# Substitutions in an antibody Fv against a PIN domain nuclease

The surface in question belongs to a PIN domain nuclease from Verrucomicrobiota. It is made mostly of helices and the loops beside them, with a little strand, and it mixes charged and polar side chains with nonpolar ones. All structures and binding effects below came from calculation, and none was measured.

Target sequence: MNLLLDSNTVVWFLEGAPALSDKAANLIESLESRSMVSSVTPWELAVKTGLGKIRLPYRLDEEFDSALESMGFELIPLSRSALERTARLPGHHRDPFDRLLVAEAIEHGATLISPNEVFDHYGVKRVW

Starting Fv: VH: EVQLQESGPSLVKPSQTLSLTCSVTGVPVTFWRWNWIRKFPGNKFEYMGYIRSEENAYYNPSLKSRISFTRDTSKNQFYLKLNSVTTEDTATYYCAIRAKFIWGAGTTVTVSS VL: DVVMTQSPVSLPVSLGDQASISCRSSQSLLDDLDDNALHWFLQKPGQSPKLLIYKASNRASGVPDRFSGSGSGTDFTFKISRVEAEDLGVYFCFQDLENPRTFGGGTKLEIK

Backbone model:
């Protein structure tokens, strides 16, 4: 089962936050799950940190990548086919990170792990 | 390789508090939901609950008023506390990552006077 | 709570026999992805439980193909096609859909 985690899900899982639902946690922890993280997620988190909107107890350099790898999460590369797909998505909302995440979910046949219901408009599977 | 090891008393008197430790190696205790499960004499298992963080824990309602979980990230351990024990709490206690089915070896606790 | 009813309680066999164990849940174990949150594990004396079958029908890594699981929803079956001496112990079904997670009562597989 291919899972694609949004940035909030990644942060909440790493921190053990109560915002992470039991259903999401069960899927991420499942034996057959392949948990993927977008290459733009650390960029999104770095932007928010630099703006003072969030604080993270870890660095977003190789330390972050090592933490993901140690948990069996795969940082997926940004592909040109995903970028092209983003350009063809319906205009349900403007967030470029979310639109890329939709394109990557379609590219990998992945279920999105996110509380954000806007993803439901794109016909991708979403669990929360 | 992830490994779990339970430790604590093998004998506890009725009405006392049972305290157990699970020591974790191979992964930080901060990353998973950490479970407690017990097996009674007669091959009956009971899921006791889990801890992920101080604000994120689940307790089986059958134990809710008596049970608490904590963790210590500096020691890489998590803990079970069960208050007001009776002979019916005699069991082998396991710590586990439930979804991965990685279990500790178990520790047998007898409650008797 | 989801009640798990497992039968038989004891299953005496001869080596080489087929063994069959039943597990029934008080409610459907199908999740939102149409996977059955039902697992089978074996506990041998003095050992920790060991996963054999997950999501009703998938063999765990390293588990011989003589072990199989089937069923969906509320009715599940675990089978051993040819029992070997290393298969003796107590088998449990376990539901992983809802808290509190619950176990079947166990089936002791033993030599006649």
């Amino acid at each position: 089962m291919n899972l694609l985690l949004d940035s909030n899900t990644v942060v909440w899982f790493l921190e053990g936050a109560p915002a992470l639902s039991d259903k999401a946690a069960n899927l991420i922890e499942s034996l057959e799950s392949r948990s993927m993280v977008s290459s733009v997620t650390p960029w999104e988190l770095a932007v928010k940190t630099g703006l003072g909107k969030i604080r993270l107890p870890y660095r977003l350099d190789e330390e972050f990548d090592s933490a993901l790898e140690s948990m069996g999460f795969e940082l997926i590369p940004l592909s040109r086919s995903a970028l092209e797909r983003t350009a063809r998505l319906p205009g349900h909302h403007r967030d470029p990170f979310d639109r890329l995440l939709v394109a990557e979910a379609i590219e990998h046949g992945a279920t999105l792990i996110s509380p954000n219901e806007v993803f439901d408009h794109y016909g991708v599977k979403r669990v929360w | 390789e992830v490994q779990l090891q339970e430790s604590g008393p093998s004998l506890v008197k009725p009405s006392q508090t049972l305290s157990l430790t699970c020591s974790v190696t191979g992964v930080p205790v901060t990353f998973w939901r950490w479970n407690w499960i017990r097996k009674f004499p007669g091959n009956k298992f009971e899921y006791m609950g889990y801890i992920r963080s101080e604000e994120n824990a689940y307790y089986n309602p059958s134990l809710k008023s008596r049970i608490s979980f904590t963790r210590d990230t500096s020691k890489n351990q998590f803990y079970l506390k069960l208050n007001s024990v009776t002979t019916e709490d005699t069991a082998t206690y396991y710590c586990a990552i439930r979804a991965k089915f990685i279990w500790g070896a178990g520790t047998t606790v007898t409650v008797s006077s | 709570d989801v009640v798990m009813t497992q039968s038989p309680v004891s299953l005496p066999v001869s080596l080489g026999d087929q063994a069959s164990i039943s597990c029934r849940s008080s409610q459907s174990l199908l999740d939102d992805l149409d996977d059955n949150a039902l697992h089978w594990f074996l506990q041998k004396p003095g050992q920790s439980p060991k996963l054999l079958i997950y999501k009703a029908s998938n063999r765990a890594s390293g588990v011989p193909d003589r072990f199989s699981g089937s069923g969906s929803g509320t009715d599940f079956t675990f089978k051993i096609s040819r029992v070997e001496a290393e298969d003796l112990g107590v088998y449990f079904c376990f539901q992983d859909l809802e808290n509190p997670r619950t176990f079947g009562g166990g089936t002791k597989l033993e030599i006649k």

Residues are numbered sequentially along each chain, with no antibody numbering scheme. Each variant was built on the running best and compared with it. The first running best was the starting Fv, which had no reliably predicted position on the target.

## Heavy-chain Trp32Ile

This substitution replaced a large CDR-H1 aromatic, whose contacts were unknown, with a smaller branched side chain. It was predicted to be harmful. The variant could not be placed reliably either, so no contact explained the result.

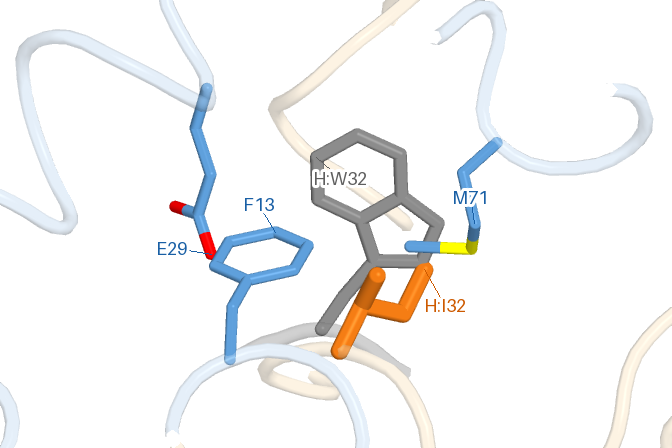
Heavy-chain Trp32Ile with target Phe13, Glu29 and Met71; close-ups show the old side chain in gray, the new in orange and target residues in blue. Dashes in these pictures mark polar contacts in a single prediction; only those that persist from model to model count as bonds in the text.

## Heavy-chain Arg33Glu and Arg52Phe

Arginines in CDR-H1 and CDR-H2, neither with an established partner, became an acid and an aromatic. The calculation disfavored the pair. The binding mode stayed uncertain, and the two effects could not be separated.

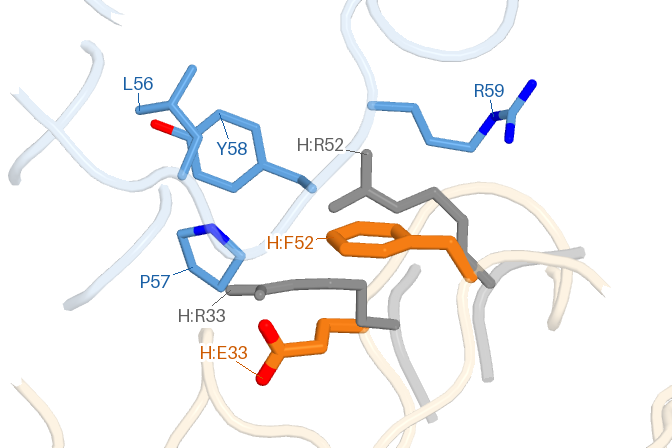
Heavy-chain Arg52Phe and Arg33Glu with target Leu56, Pro57, Tyr58 and Arg59, the old binder laid onto the new pose.

## Heavy-chain Arg52Asp

Here the charge of heavy-chain Arg52, its contacts still unknown, was reversed on its own. This was expected to hurt. No dependable complex emerged, though a preference for positive charge here was one possible reading.

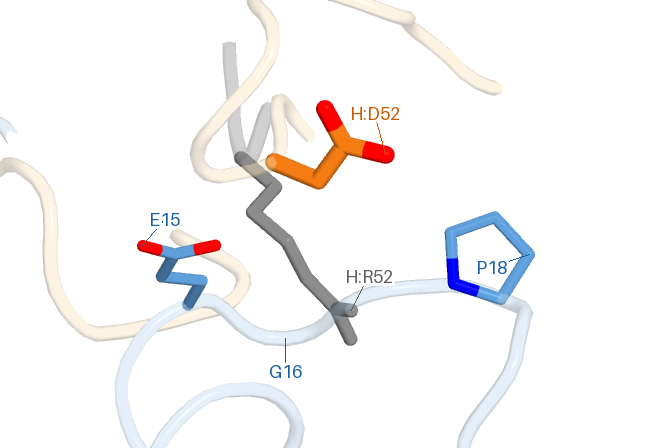
Heavy-chain Arg52Asp with target Glu15, Gly16 and Pro18, the old binder overlaid on the new pose.

## Light-chain Asp32Tyr and Lys55Phe

Two charged residues with no assignable contacts, in CDR-L1 and CDR-L2, became aromatic. Together the substitutions were predicted to be damaging, and the Fv remained unplaced.

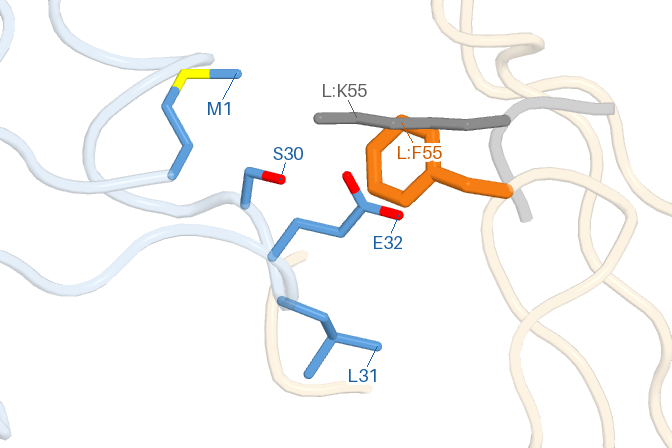
Light-chain Lys55Phe with target Met1, Ser30, Leu31 and Glu32.

## Heavy-chain Lys100Met

This CDR-H3 lysine, also without a known partner, gave way to an uncharged side chain of similar reach. The substitution was predicted to be tolerated, with about the same result as before. It brought no credible pose and was not kept.

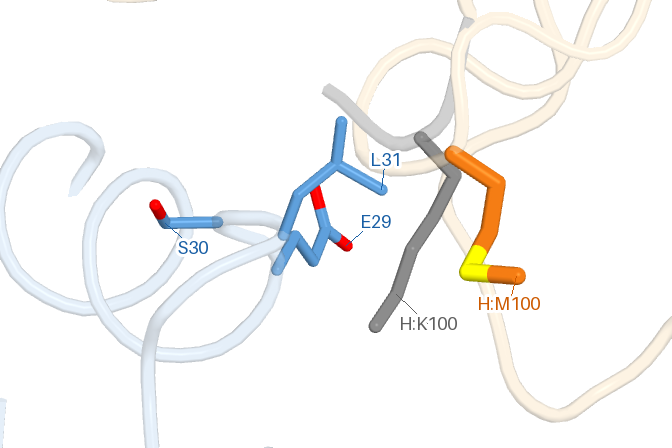
Heavy-chain Lys100Met with target Glu29, Ser30 and Leu31.

## Heavy-chain Arg52Ser and light-chain Tyr54Trp

The CDR-H2 arginine was shortened and a framework tyrosine enlarged, neither having defined contacts. The combination was expected to hurt, and its pose was unresolved. Every variant that removed heavy-chain Arg52 had fared worse, although only Arg52Asp tested that position alone.

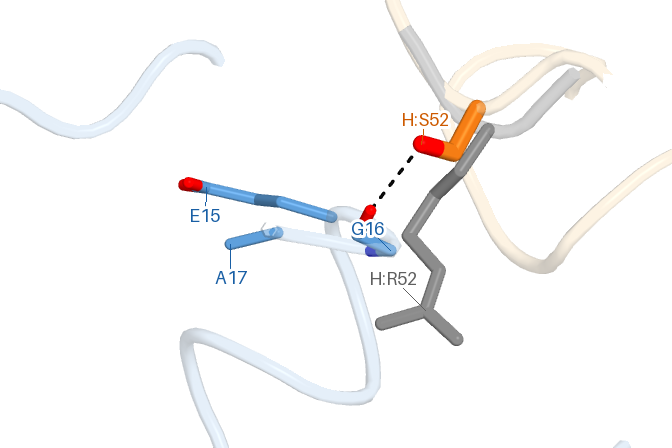
Heavy-chain Arg52Ser with target Glu15, Gly16 and Ala17, the old binder laid onto the new pose.

## Heavy-chain Arg33Asn and Ser53Leu

A short amide replaced the CDR-H1 arginine, and leucine replaced a CDR-H2 serine. What the old residues touched was unknown. This variant was disfavored by the calculation, with no trustworthy interface to show why.

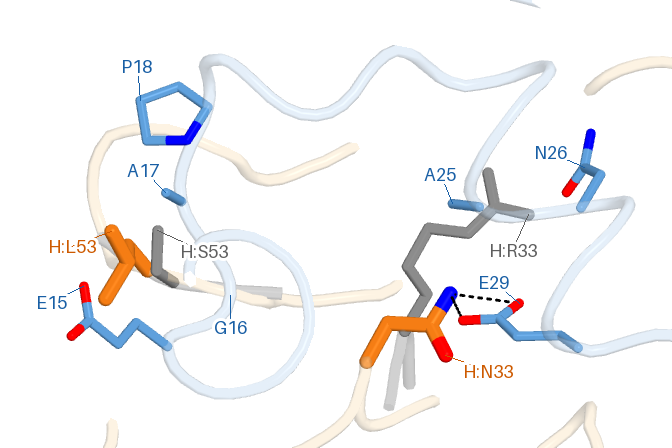
Heavy-chain Arg33Asn and Ser53Leu with target Glu15, Gly16, Ala17, Pro18, Ala25, Asn26 and Glu29.

## Heavy-chain Ser53His and light-chain Asp32Gly

The same serine gained a ring while the CDR-L1 aspartate lost its side chain, again with no prior contacts to go on. The prediction was that this would be harmful. The placement stayed doubtful, and neither substitution could be singled out.

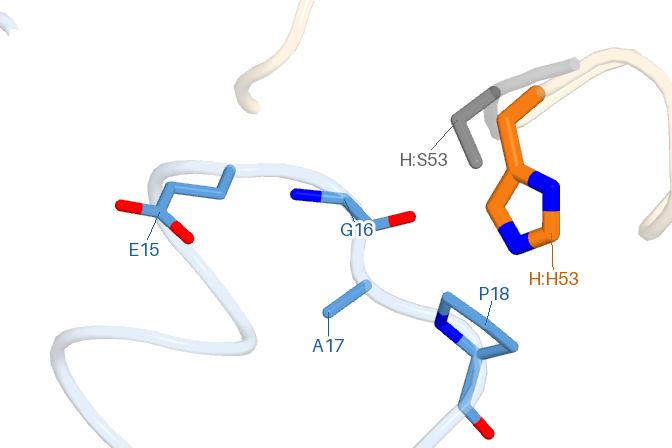
Heavy-chain Ser53His with target Glu15, Gly16, Ala17 and Pro18.

## Heavy-chain Arg33Lys

This conservative substitution kept the positive charge at a position whose partners were still undefined. It was predicted to be damaging. No settled pose appeared, but charge alone apparently did not account for the arginine's role.

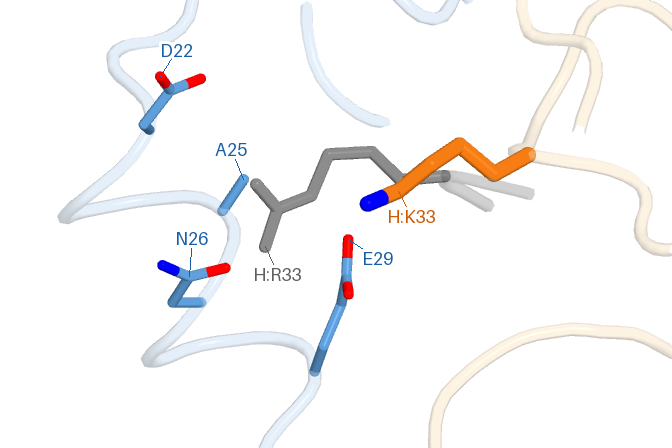
Heavy-chain Arg33Lys with target Asp22, Ala25, Asn26 and Glu29.

## Light-chain Asp32Trp

The CDR-L1 aspartate, with no established contact, became a bulky indole. The calculation disfavored it and again gave no reliable complex. Since variants carrying tyrosine or glycine here had also lost, the acid itself may have been useful.

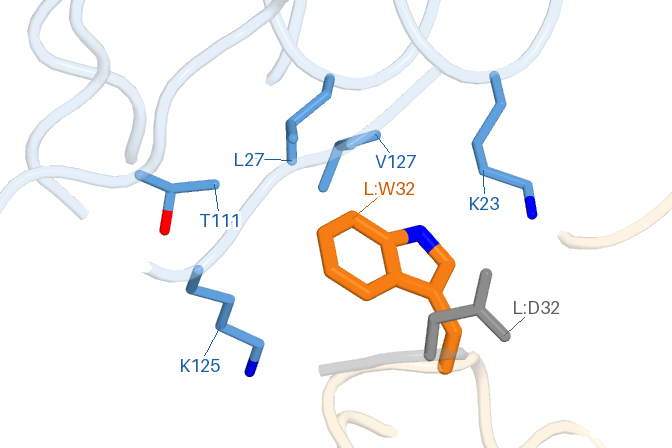
Light-chain Asp32Trp with target Lys23, Leu27, Thr111, Lys125 and Val127.

## Heavy-chain Asn56Gln and Ala99Trp

A CDR-H2 amide was lengthened and a CDR-H3 alanine greatly enlarged, both without known contacts. These substitutions were expected to hurt. The pose remained ambiguous, leaving the starting Fv as the running best.

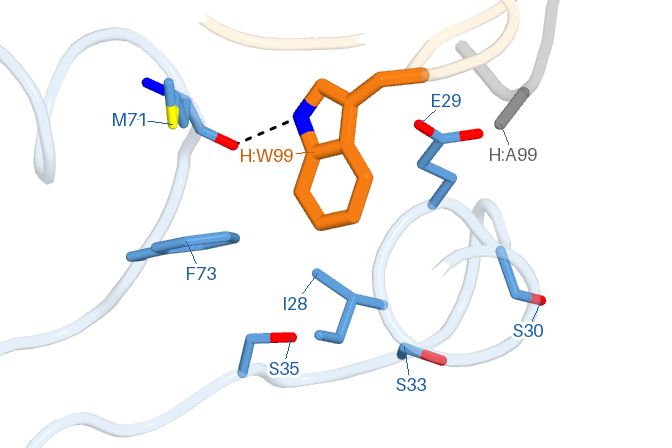
Heavy-chain Ala99Trp with target Ile28, Glu29, Ser30, Ser33, Ser35, Met71 and Phe73, the old binder overlaid on the new pose.

## Heavy-chain Thr30Asn and Phe101Asp

A CDR-H1 threonine became an amide and a CDR-H3 phenylalanine became an acid. Neither had a defined partner. The pair was predicted to be advantageous and became the running best.

The Fv now took up an interpretable position. Heavy-chain Asn30 only grazed target Leu14, and heavy-chain Asp101 rested against target Leu31. Those modest contacts hardly explained the gain. An effect on loop shape was possible, but neither substitution was tested alone.

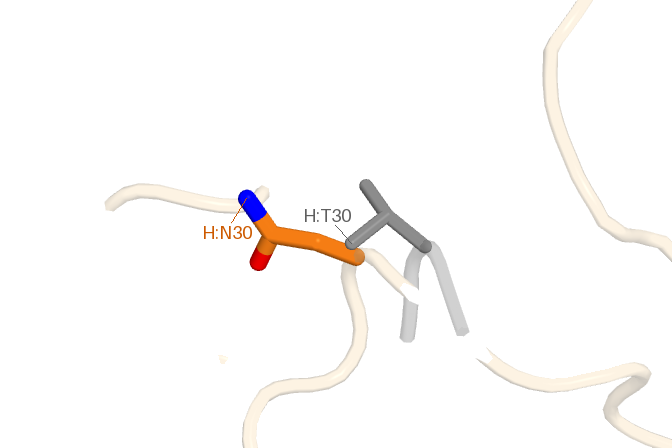
Heavy-chain Thr30Asn, with no target residue close enough to be drawn.

## Heavy-chain Tyr50Asp

Heavy-chain Tyr50 in CDR-H2 made only glancing contact with target Asp22. Replacing it with aspartate was predicted to be harmful, and the variant was dropped.

The complex could no longer be placed with confidence. An acid beside target Asp22 may have been repelled, or the tyrosine ring may have supported the neighboring loops.

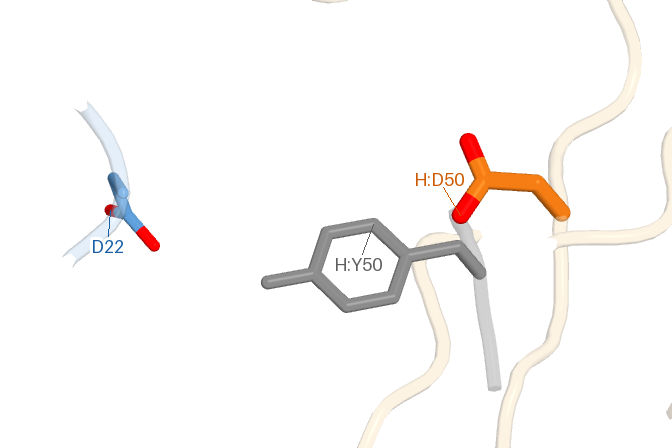
Heavy-chain Tyr50Asp with target Asp22.

## Heavy-chain Arg33Gln and light-chain Leu33Val

Heavy-chain Arg33 formed salt bridges with target Asp22 and Glu29, hydrogen-bonded to Asn26, and lay against Ala25 and Glu29. Light-chain Leu33 touched target Met1, Leu27, Lys125 and Val127. Substituting both was expected to help, and this variant became the running best.

Heavy-chain Gln33 sat against target Phe13 and Glu29, while light-chain Val33 nestled among target Met1, Leu3, Leu27 and Thr111. Heavy-chain Arg98 gained a salt bridge to target Glu29, and heavy-chain Ala99 made a backbone-to-backbone hydrogen bond with target Glu32. In CDR-H1, Trp32 left target Phe13 and Glu29 for Ser70, and Phe31 lost target Leu14.

The interface seemed to have reseated, with another arginine taking over at target Glu29 and valine perhaps fitting the nonpolar patch better. Credit could not be divided between the substitutions. Glutamate, asparagine and lysine at heavy-chain position 33 had all appeared in losing variants, so simply removing the arginine was no general remedy.

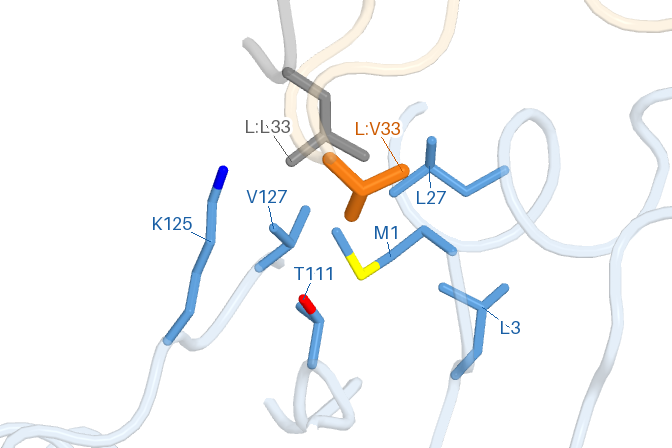
Light-chain Leu33Val with target Met1, Leu3, Leu27, Thr111, Lys125 and Val127.

## Heavy-chain Trp32Ile on the updated background

Heavy-chain Trp32 now lay against target Ser70 and Met71 and hydrogen-bonded to the Ser70 backbone. This time isoleucine was strongly favored by the calculation, and the variant became the running best.

Heavy-chain Ile32 kept both packing partners but gave up the hydrogen bond. Heavy-chain Gln33 gained a hydrogen bond to the target Phe13 backbone, and heavy-chain Arg52 gained a salt bridge to target Asp22 and a hydrogen bond to Asn26. Light-chain Asp35 stopped packing against target Met1.

The smaller side chain probably let nearby polar groups reach their partners. The same substitution had been disfavored in the starting Fv, so its benefit appeared to depend on the arrangement set up by the intervening substitutions.

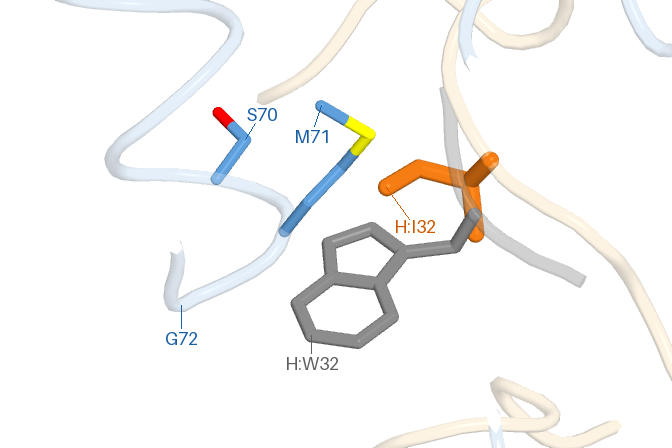
Heavy-chain Trp32Ile with target Ser70, Met71 and Gly72.

## Heavy-chain Phe31Trp and light-chain Asp96Ala

Heavy-chain Phe31 rested on target Tyr58 and Ala67. Light-chain Asp96 in CDR-L3 lay against target Ser30 and hydrogen-bonded to it and to the Leu31 backbone. The double substitution was predicted to be severely damaging and was discarded.

Heavy-chain Trp31 kept the old partners and also reached target Leu14 and Met71, but light-chain Ala96 made no lasting contact. Heavy-chain Gln33 lost its bond to the target Phe13 backbone, heavy-chain Val27 lost target Ser70, and light-chain Val33 lost target Leu3. Removing a polar anchor could have been responsible, as could wedging in a larger ring. Either way, the added packing did not compensate.

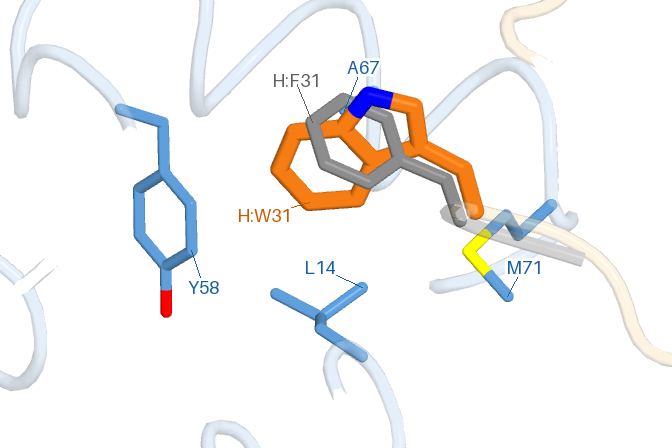
Heavy-chain Phe31Trp with target Leu14, Tyr58, Ala67 and Met71.

## Heavy-chain Arg98Pro

Heavy-chain Arg98 hydrogen-bonded to target Asn26 and both lay against and salt-bridged Glu29. Proline here was expected to hurt badly, and it was not kept.

The variant had no dependable pose. Proline offers neither charge nor hydrogen-bond donors and restricts the backbone, so it probably removed a central anchor and may also have distorted CDR-H3.

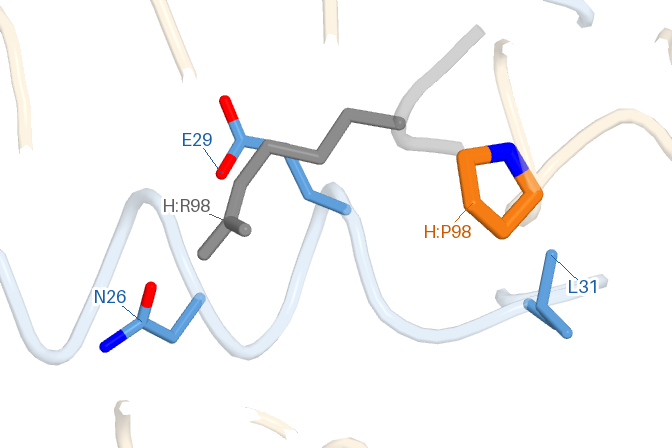
Heavy-chain Arg98Pro with target Asn26, Glu29 and Leu31, the variant laid onto the earlier design's pose.

## What the predictions favored on this surface

The best design overall carried heavy-chain Thr30Asn, Trp32Ile, Arg33Gln and Phe101Asp with light-chain Leu33Val. It was predicted to bind far better than the starting Fv, with a confidently modelled interface.

Final Fv: VH: EVQLQESGPSLVKPSQTLSLTCSVTGVPVNFIQWNWIRKFPGNKFEYMGYIRSEENAYYNPSLKSRISFTRDTSKNQFYLKLNSVTTEDTATYYCAIRAKDIWGAGTTVTVSS VL: DVVMTQSPVSLPVSLGDQASISCRSSQSLLDDVDDNALHWFLQKPGQSPKLLIYKASNRASGVPDRFSGSGSGTDFTFKISRVEAEDLGVYFCFQDLENPRTFGGGTKLEIK

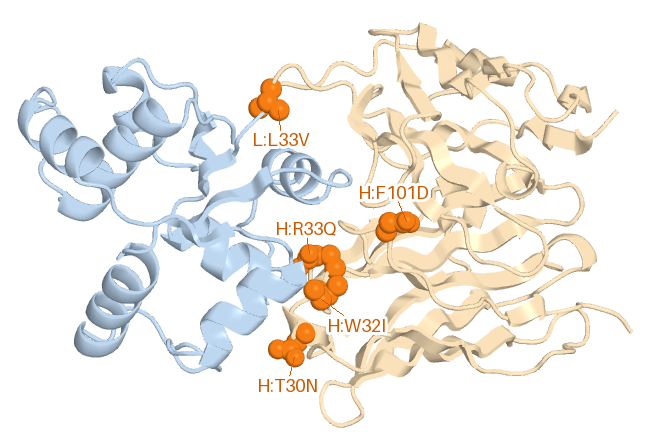
The whole final complex, with the target in pale blue, the binder in pale orange and side chains that differ from the start as orange spheres.

At target Asp22, Asn26 and Glu29, the predictions favored long, positively charged hydrogen-bond donors. Heavy-chain Arg52 reached all three, and heavy-chain Arg98 reached Asn26 and Glu29. Beside them, neutral heavy-chain Gln33 bonded to the target Phe13 backbone.

Nonpolar patches were served by compact side chains, with heavy-chain Ile32 on target Ser70 and Met71, and light-chain Val33 on target Met1, Leu3, Leu27 and Thr111. Heavy-chain Phe31 covered target Tyr58 and Ala67, while light-chain His39, Phe41 and Phe94 gathered around target Leu31.

Polar residues completed the modelled interface. Light-chain Asp32 paired with target Lys23, light-chain Asp96 and Lys55 bonded to target Ser30, and heavy-chain Ser53 and Asn56 bonded to the target Gly16 backbone. Heavy-chain Asn30 and Asp101 had no evident contacts in the final model, so their role remained unexplained.

The predictions argued against replacing heavy-chain Arg52, putting proline at heavy-chain position 98, or placing an acid at heavy-chain position 50 near target Asp22. They also disfavored enlarging heavy-chain Phe31 while stripping light-chain Asp96, and every variant that introduced a tryptophan fared worse. Most of the early losses arose without a reliable pose, making them weaker guides, and heavy-chain Trp32Ile showed that such a verdict could reverse on a different background.